Designing a minibinder against a Flavobacteriaceae universal stress protein

A tyrosine stands on a helix of our target, a universal stress protein from Flavobacteriaceae, with leucines and a strand nearby. Our 93-residue binder covers that helix and pairs its own third strand with the target's. Nothing here is measured: structures and binding effects alike are computational predictions.

The target: MKKICIALDTSPSAEKIATLGYEYAKALKAEVVLVHAVNDAALYAMDYDPIMGYNGFLIQNNIEFVEGLEVEAGKFLEATAKFLGEPDLQTKVLDGEADYEILEFIKEWEADLLVIGTHSHNVLENVLMGNTAVKLVRHSKILLLVVPVKE

The starting binder: SRSVRRVVRFLRRNFPRANVLWEEIPQGYAVSAYDDDPRDALTVVIPHEEMRRMARKLRSPRHRRIARDEARRNFPSSREGVVFALKVLAALN

Predicted structure:
């Protein structure tokens, strides 16, 4: 097992998921990438222009907000790498729907393991996981490690 | 299936303090391990073909020894050791 992808969201649980995934990667001497998917909110800014009741100031703020999301995602992943004690750890911001982009990335990168978190605390009781996690479980061709996160 | 039962038997025998549970799902198997609190269970989702490969690897005394020893060396927690043993089995030739 040579390549481990750790998919993170920006929630407080990210440190738990990253720590556990990285501990396994070190023990396996595996290459690691941290990924986070953002959905490009530029589409929301363009679509909401006809919302009306708002002036062009809000449109410009939404464009800057979208650009900030991708920049902040990059900063989040870099901060997580530093938290793990590995500031040079590979990171990747994915742009699009999380499940689709993660599945395409692990296929292209040839990951051997995907690490994800879930707000569902018990897969074995047939409790549905979050939408992204369910889709990853249904479509992943590689091993998944699902880390329970509270909340 | 015989494959998941062989894999789970290996895990339970070598990590007796862990609670190991499993469920078949359409894509394969969800194998969970917890120590004290089932809410902290770690789950590995294993495709059907990978589960069959793991079960075959467990026929080798060498593979069993490597998976057990590497997991115990790296993870004193039983639930984490179970998960690591599965990952080692997946990686072995």
């Amino acid at each position: 097992m040579k390549k481990i992808c750790i998919a993170l969201d920006t929630s407080p649980s990210a440190e738990k998921i990253a720590t556990l995934g990285y501990e396994y990667a070190k023990a396996l001497k595996a290459e690691v990438v941290l990924v986070h998917a953002v959905n490009d909110a530029a589409l929301y800014a363009m679509d909401y222009d006809p919302i009306m009741g708002y002036n062009g100031f809000l449109i410009q703020n939404n464009i800057e907000f979208v650009e900030g999301l991708e920049v902040e995602a990059g900063k989040f992943l870099e901060a997580t790498a530093k938290f793990l004690g590995e500031p040079d750890l590979q990171t990747k911001v994915l742009d699009g729907e999380a499940d689709y982009e993660i599945l395409e990335f692990i296929k292209e990168w040839e990951a051997d393991l995907l690490v994800i978190g879930t707000h569902s605390h018990n897969v074995l009781e047939n409790v549905l996981m979050g939408n992204t996690a369910v889709k990853l479980v249904r479509h992943s061709k590689i091993l998944l490690l699902v880390v329970p996160v509270k909340e | 299936s015989r494959s998941v039962r062989r894999v789970v038997r290996f895990l339970r025998r070598n990590f007796p303090r862990a609670n190991v549970l499993w469920e078949e799902i359409p894509q394969g198997y969800a194998v969970s391990a917890y120590d004290d609190d089932p809410r902290d269970a770690l789950t590995v989702v294993i495709p059907h073909e990978e589960m069959r490969r793991m079960a075959r690897k467990l026929r080798s005394p060498r593979h069993r020894r490597i998976a057990r020893d590497e997991a115990r060396r790296n993870f004193p927690s039983s639930r984490e050791g179970v998960v690591f043993a599965l990952k080692v089995l997946a990686a072995l030739n």

Every mutation is in the binder. Each mutant is made from, and compared with, the best design so far, which we call the template.

We begin with p.Val83Leu and p.Ala90Asn, in helix 4. Val83 rests against target Tyr24 and Leu145, while Ala90 grazes Met1 and Leu143. Computed against the template, the outcome is negative for binding. Asn90 meets Leu143, but Leu83 loses Leu145, and binder Val45 loses target Leu144. Perhaps the longer leucine fits poorly between helix and strand.

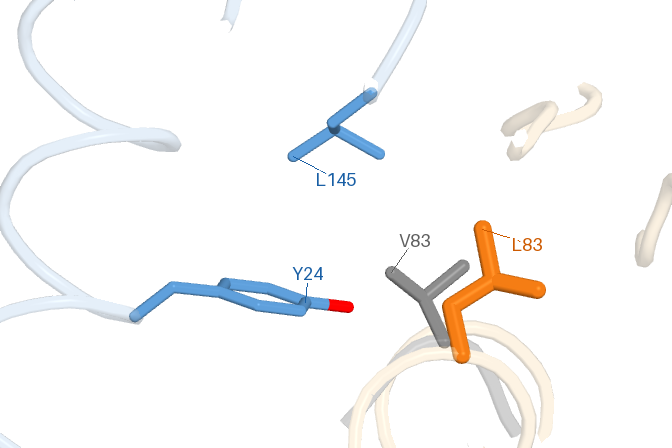
Here is p.Val83Leu by target Tyr24 and Leu145, with the old side chain gray, the new orange and target residues blue. Throughout, dashed lines are the polar contacts of just the one model drawn; some don't hold up in repeat predictions, and the text doesn't count them.

Next come p.Leu21Phe and p.Ala30Arg. Leu21 lies on target Leu124, and Ala30 brushes Val123 and Leu124. This mutant is predicted to be a worse binder than the template. Phe21 shifts to Val123, Arg30 only skims Asn126 and Val137, and binder Glu23 also loses Leu124. The added bulk may unsettle this target loop.

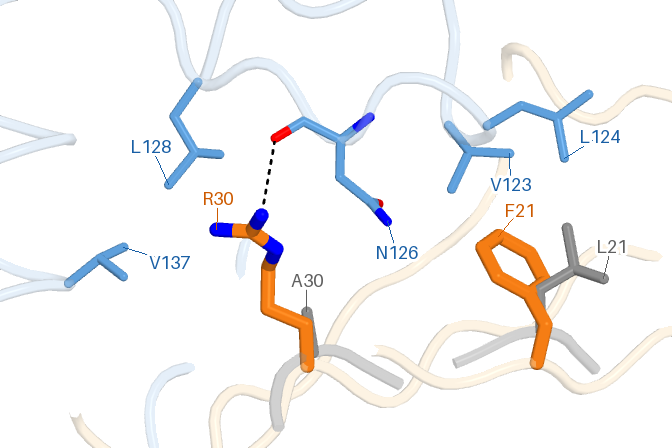
Mutations p.Leu21Phe and p.Ala30Arg appear near target Val123, Leu124, Asn126 and Val137.

In strand 3 we have p.Leu42Phe and p.Ile46Val. Leu42 contacts target Leu20 and Val147, and Ile46 contacts Leu143. Taken together, they appear to disfavor predicted binding. Phe42 trades Val147 for Pro148, while Val46 keeps Leu143. The ring may fit less snugly, though the smaller valine could also contribute.

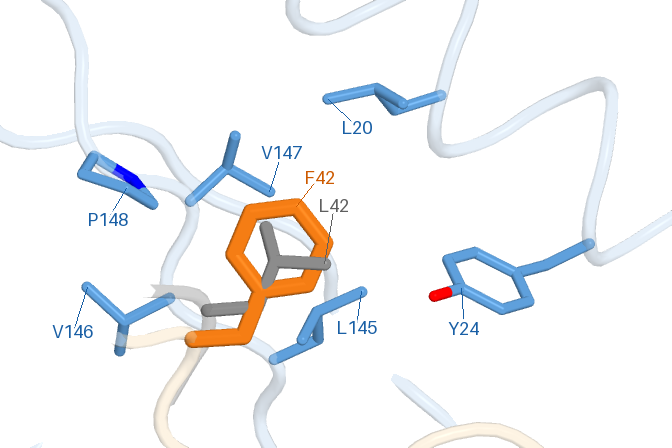
Mutation p.Leu42Phe is shown with target Leu20, Val147 and Pro148.

Now consider p.Glu23Leu and p.Ala41Met. Binder Glu23 leans on target Leu124, and Ala41 lightly touches Val146 and Pro148. The computed outcome is strongly negative for binding. No reliable pose emerges, so we have no contacts to explain why.

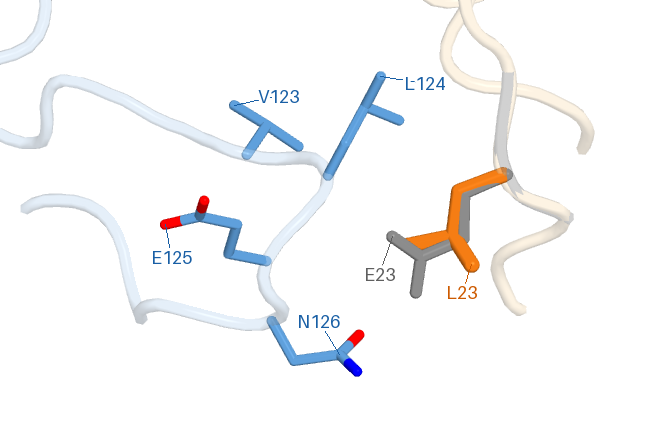
Mutation p.Glu23Leu, laid onto the template's pose, is shown by target Val123 through Asn126.

Another mutant combines p.Glu23Met, again at the Leu124 contact, with p.Phe75Met, whose original ring covers the target's Glu23, Tyr24 and Ala27. It is predicted to be a far worse binder, and its placement is uncertain. Both this mutant and the previous one make position 23 hydrophobic, which is suggestive, but neither isolates that change.

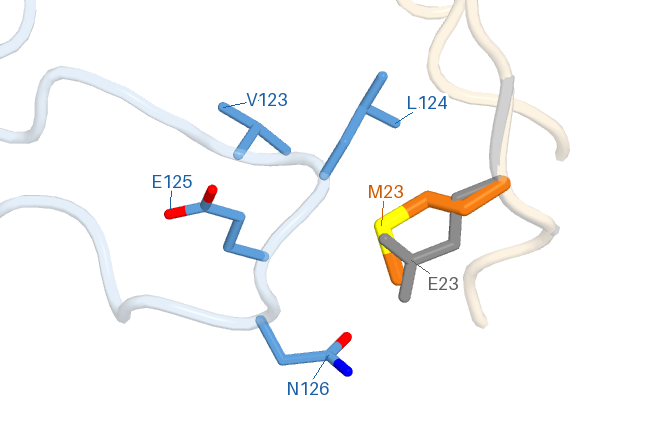
Mutation p.Glu23Met, overlaid on the template's pose, is shown by target Val123 through Asn126.

With p.Pro38Thr, we change a loop residue that scarcely reaches target His121. Taken on its own, it appears to strongly disfavor predicted binding. Again there is no dependable pose. Proline restricts the backbone, so it may hold the loop leading into strand 3 in shape.

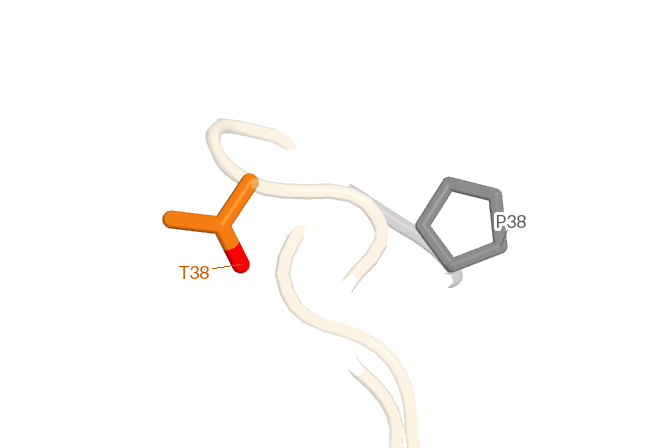
Mutation p.Pro38Thr is laid onto the template's pose, with no target residue close enough to draw.

In another loop comes p.Gln27Asn, where the glutamine rests on target Val137 and Arg138. The computed outcome is positive for binding, and this becomes the template. Asn27 still touches Arg138 and now hydrogen-bonds to the backbone of Val137 and Ser140. Shortening the side chain by one carbon seems to put its amide in register at the end of that target helix.

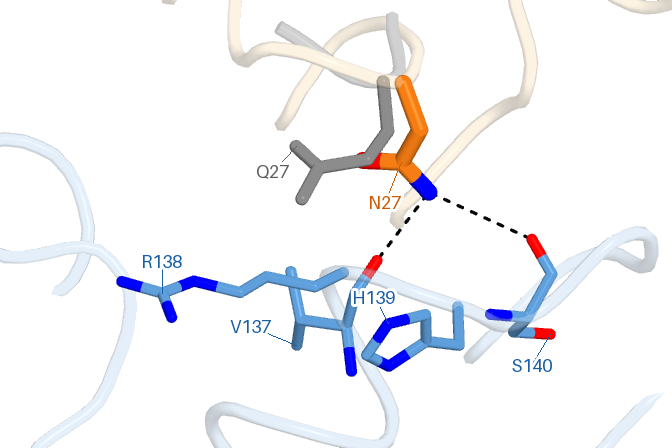
Mutation p.Gln27Asn is shown with target Val137 through Ser140.

Then come p.Phe75Glu and p.Ala91Ser. Phe75 covers the target's Glu23, Tyr24 and Ala27, and Ala91 now meets Lys2. The mutant is predicted to bind about as well as the template, which stays. Ser91 keeps Lys2, but Glu75 finds no stable partner, suggesting that the ring adds little.

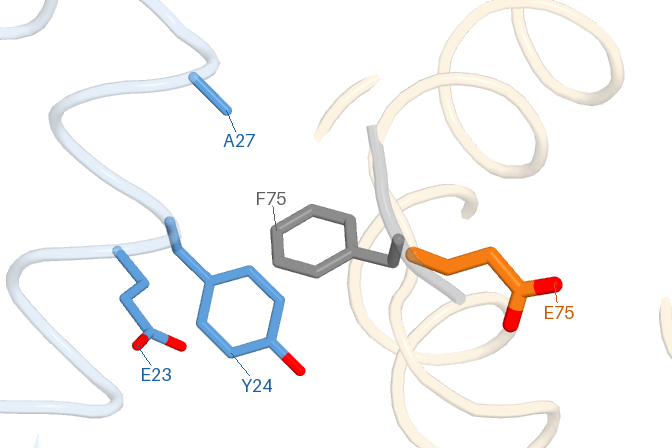
Mutation p.Phe75Glu is shown with target Glu23, Tyr24 and Ala27.

We turn to p.Arg39Lys and p.Glu80Trp. Arg39 lies against target His121, while Glu80 makes a backbone hydrogen bond to Tyr24 and sits near the like-charged target Glu23. As a pair, they appear to disfavor predicted binding. Trp80 reaches Leu20, Tyr24 and Leu145, but the hydrogen bond goes, and binder Leu42 and Pro47 lose contacts. Lys39 leaves His121. Crowding by tryptophan or the loss of arginine could be responsible.

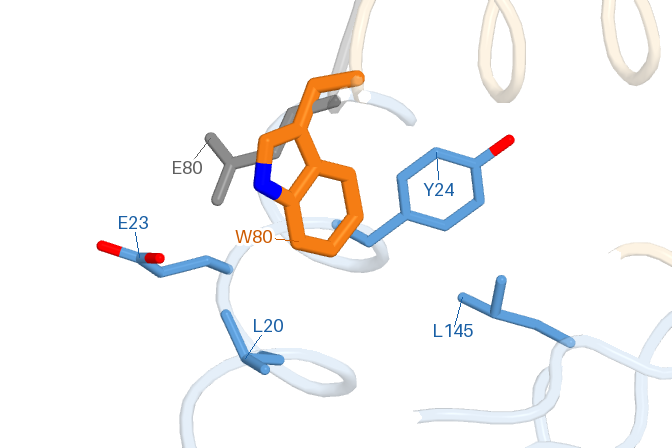
Mutation p.Glu80Trp is shown with target Leu20, Glu23, Tyr24 and Leu145.

Now p.Arg39Lys, at the His121 contact, joins p.Glu23Gln, where the glutamate only skims target Val123, Leu124 and Glu125 in this template. The computed outcome is negative for binding. Gln23 brushes Leu124, and Lys39 merely grazes His121 and Pro148. Both lysine mutants fall back, hinting that arginine's flat guanidinium suits the histidine, though neither tests it alone.

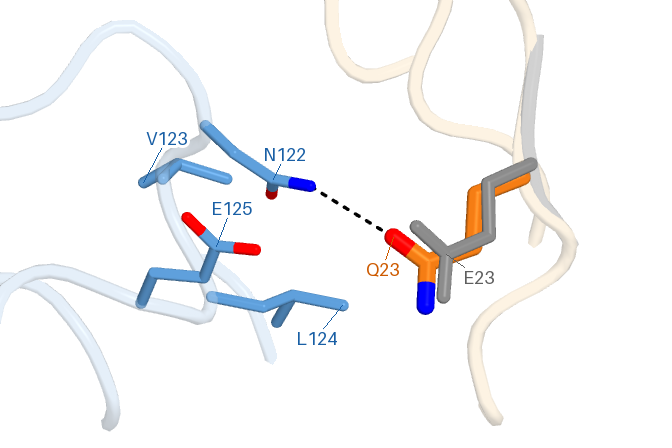
Mutation p.Glu23Gln is shown with target Asn122 through Glu125.

Back in helix 4, we take p.Phe84Met and p.Lys87Leu. Phe84 contacts target Tyr24, Ala27 and Leu28, and Lys87 contacts Tyr24, Leu28 and Leu113. This mutant is predicted to be a far better binder, and it becomes the template. Both positions keep their partners, and Leu87 adds Met1. Leucine plausibly avoids putting a charge in a hydrophobic patch, and flexible methionine may settle well beside it, but we cannot divide the credit.

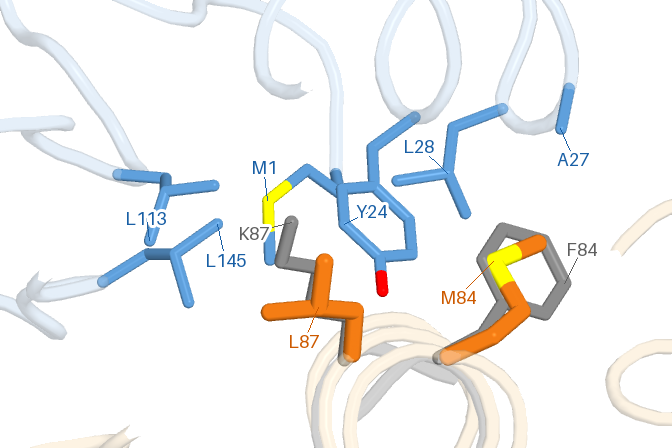
Mutations p.Phe84Met and p.Lys87Leu are shown with target Met1, Tyr24, Ala27, Leu28 and Leu113.

Next are p.Glu23Arg and p.Leu87Ile. Binder Glu23 touches target Leu124, and Leu87 touches Met1, Tyr24, Leu28 and Leu113. Together they appear neutral for predicted binding, so the template stands. Ile87 keeps the same partners, while Arg23 hydrogen-bonds to the Leu124 backbone and reaches Asn126. Position 23 apparently need not be acidic.

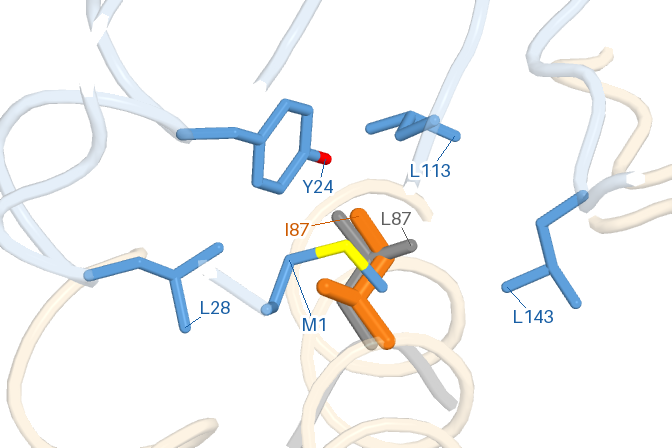
Mutation p.Leu87Ile is shown with target Met1, Tyr24, Leu28 and Leu113.

In strand 2, p.Ser32Leu replaces a serine that just brushes target Leu124. The computed outcome is flat for binding, and we keep the template. Leucine comes into no firmer contact, so its extra hydrophobic surface probably goes unused.

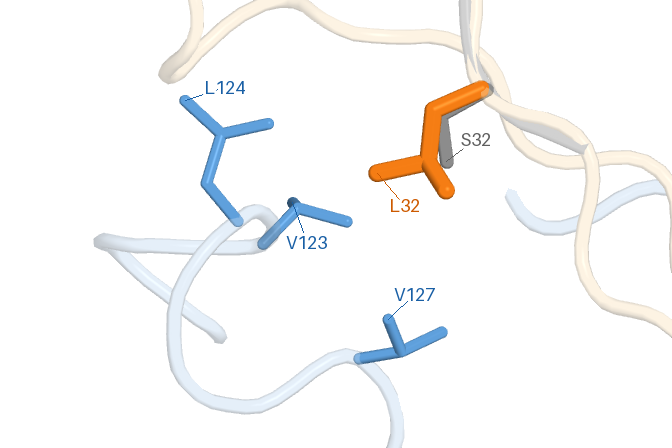
Mutation p.Ser32Leu is shown with target Val123, Leu124 and Val127.

With p.Phe75Ala, we remove the ring lying over the target's Glu23, Tyr24 and Ala27. The mutant is predicted to be about as good a binder as the template, which stays. Ala75 has no lasting contact, so this single change supports the inference that the ring is dispensable.

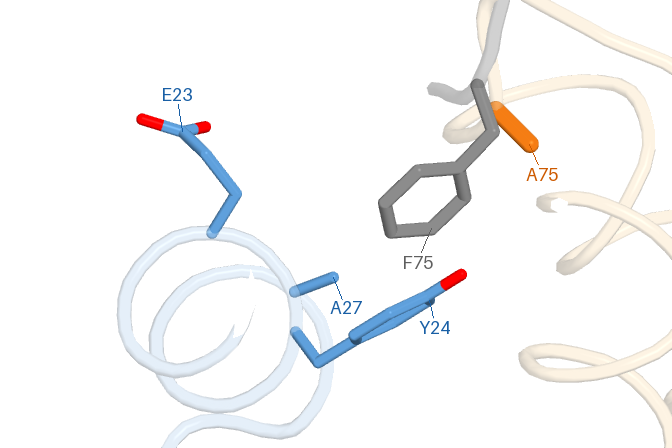
Mutation p.Phe75Ala is shown with target Glu23, Tyr24 and Ala27.

Consider p.Ile25Met and p.Glu80Ile. Ile25 grazes target Val137, while Glu80 touches Leu20, bonds through backbone to Tyr24 and neighbors target Glu23. Jointly they appear neutral for predicted binding and are not kept. Met25 settles on Val137, and Ile80 keeps the Tyr24 bond without the charge repulsion, but binder Asn27 loses its bond to Ser140. Gains and losses may cancel.

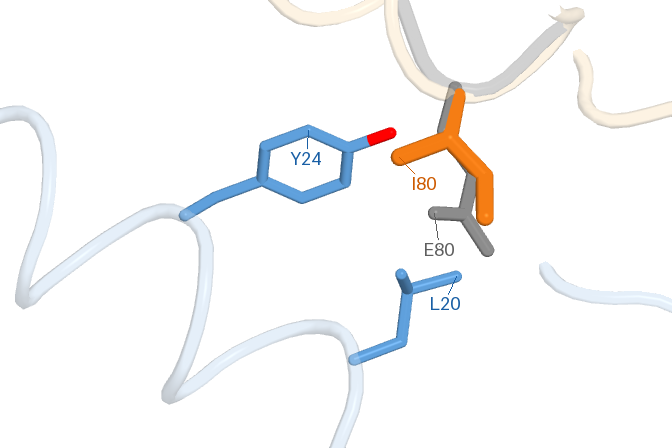
Mutation p.Glu80Ile is shown with target Leu20 and Tyr24.

Now take p.Asn27Gln and p.Leu87Phe. Asn27 bonds to the backbone of target Val137 and Ser140, and Leu87 contacts Met1, Tyr24, Leu28 and Leu113. The computed outcome is flat for binding, leaving the template unchanged. Gln27 gives up those bonds and rests on Arg138, while Phe87 adds Leu145. The larger ring may offset the lost bonds, although it is not tested alone.

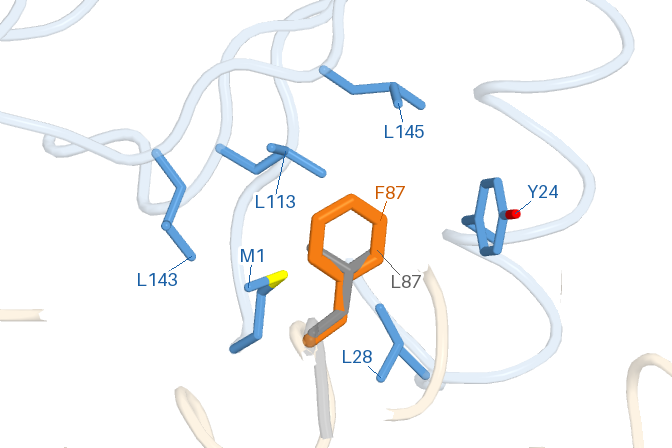
Mutation p.Leu87Phe is shown with target Met1, Tyr24, Leu28, Leu113 and Leu145.

The best design therefore carries p.Gln27Asn, p.Phe84Met and p.Lys87Leu. It is predicted to bind far better than the start, with a confidently modelled interface.

Its sequence: SRSVRRVVRFLRRNFPRANVLWEEIPNGYAVSAYDDDPRDALTVVIPHEEMRRMARKLRSPRHRRIARDEARRNFPSSREGVVMALLVLAALN

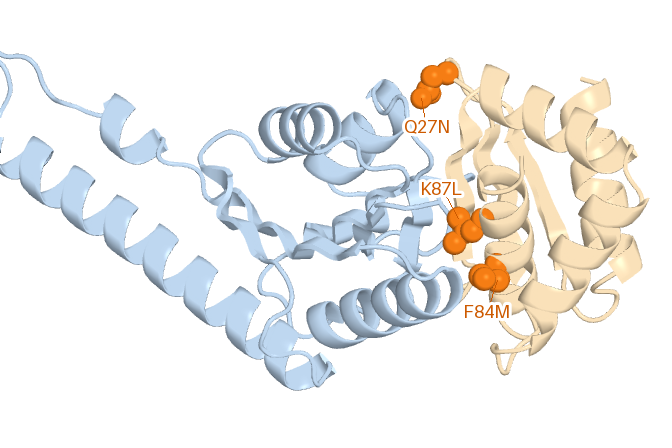
The final complex has the target in pale blue, the binder in pale orange and the changed side chains as orange spheres.

So what does this target want? The predictions favor uncharged, hydrophobic side chains from binder helix 4 around target Tyr24, Leu28 and Leu113: valine at 83, and methionine at 84 paired with leucine at 87, where isoleucine and phenylalanine also seem tolerated. They favor asparagine at binder position 27, a short amide that reaches the backbone of target Val137 and Ser140. The modelled interface also rests on strand pairing, binder Thr43 with target Val146 and binder Val45 with target Leu144, flanked by the binder's aliphatic Leu42 and Ile46.

The predictions favor keeping binder Pro38 and, less certainly, Arg39 and a charged residue at 23. They suggest caution with added bulk at binder positions 21, 30, 42 and 83, and with tryptophan at 80, though these changes are only seen in pairs. Positions 32 and 75 seem to offer little to gain.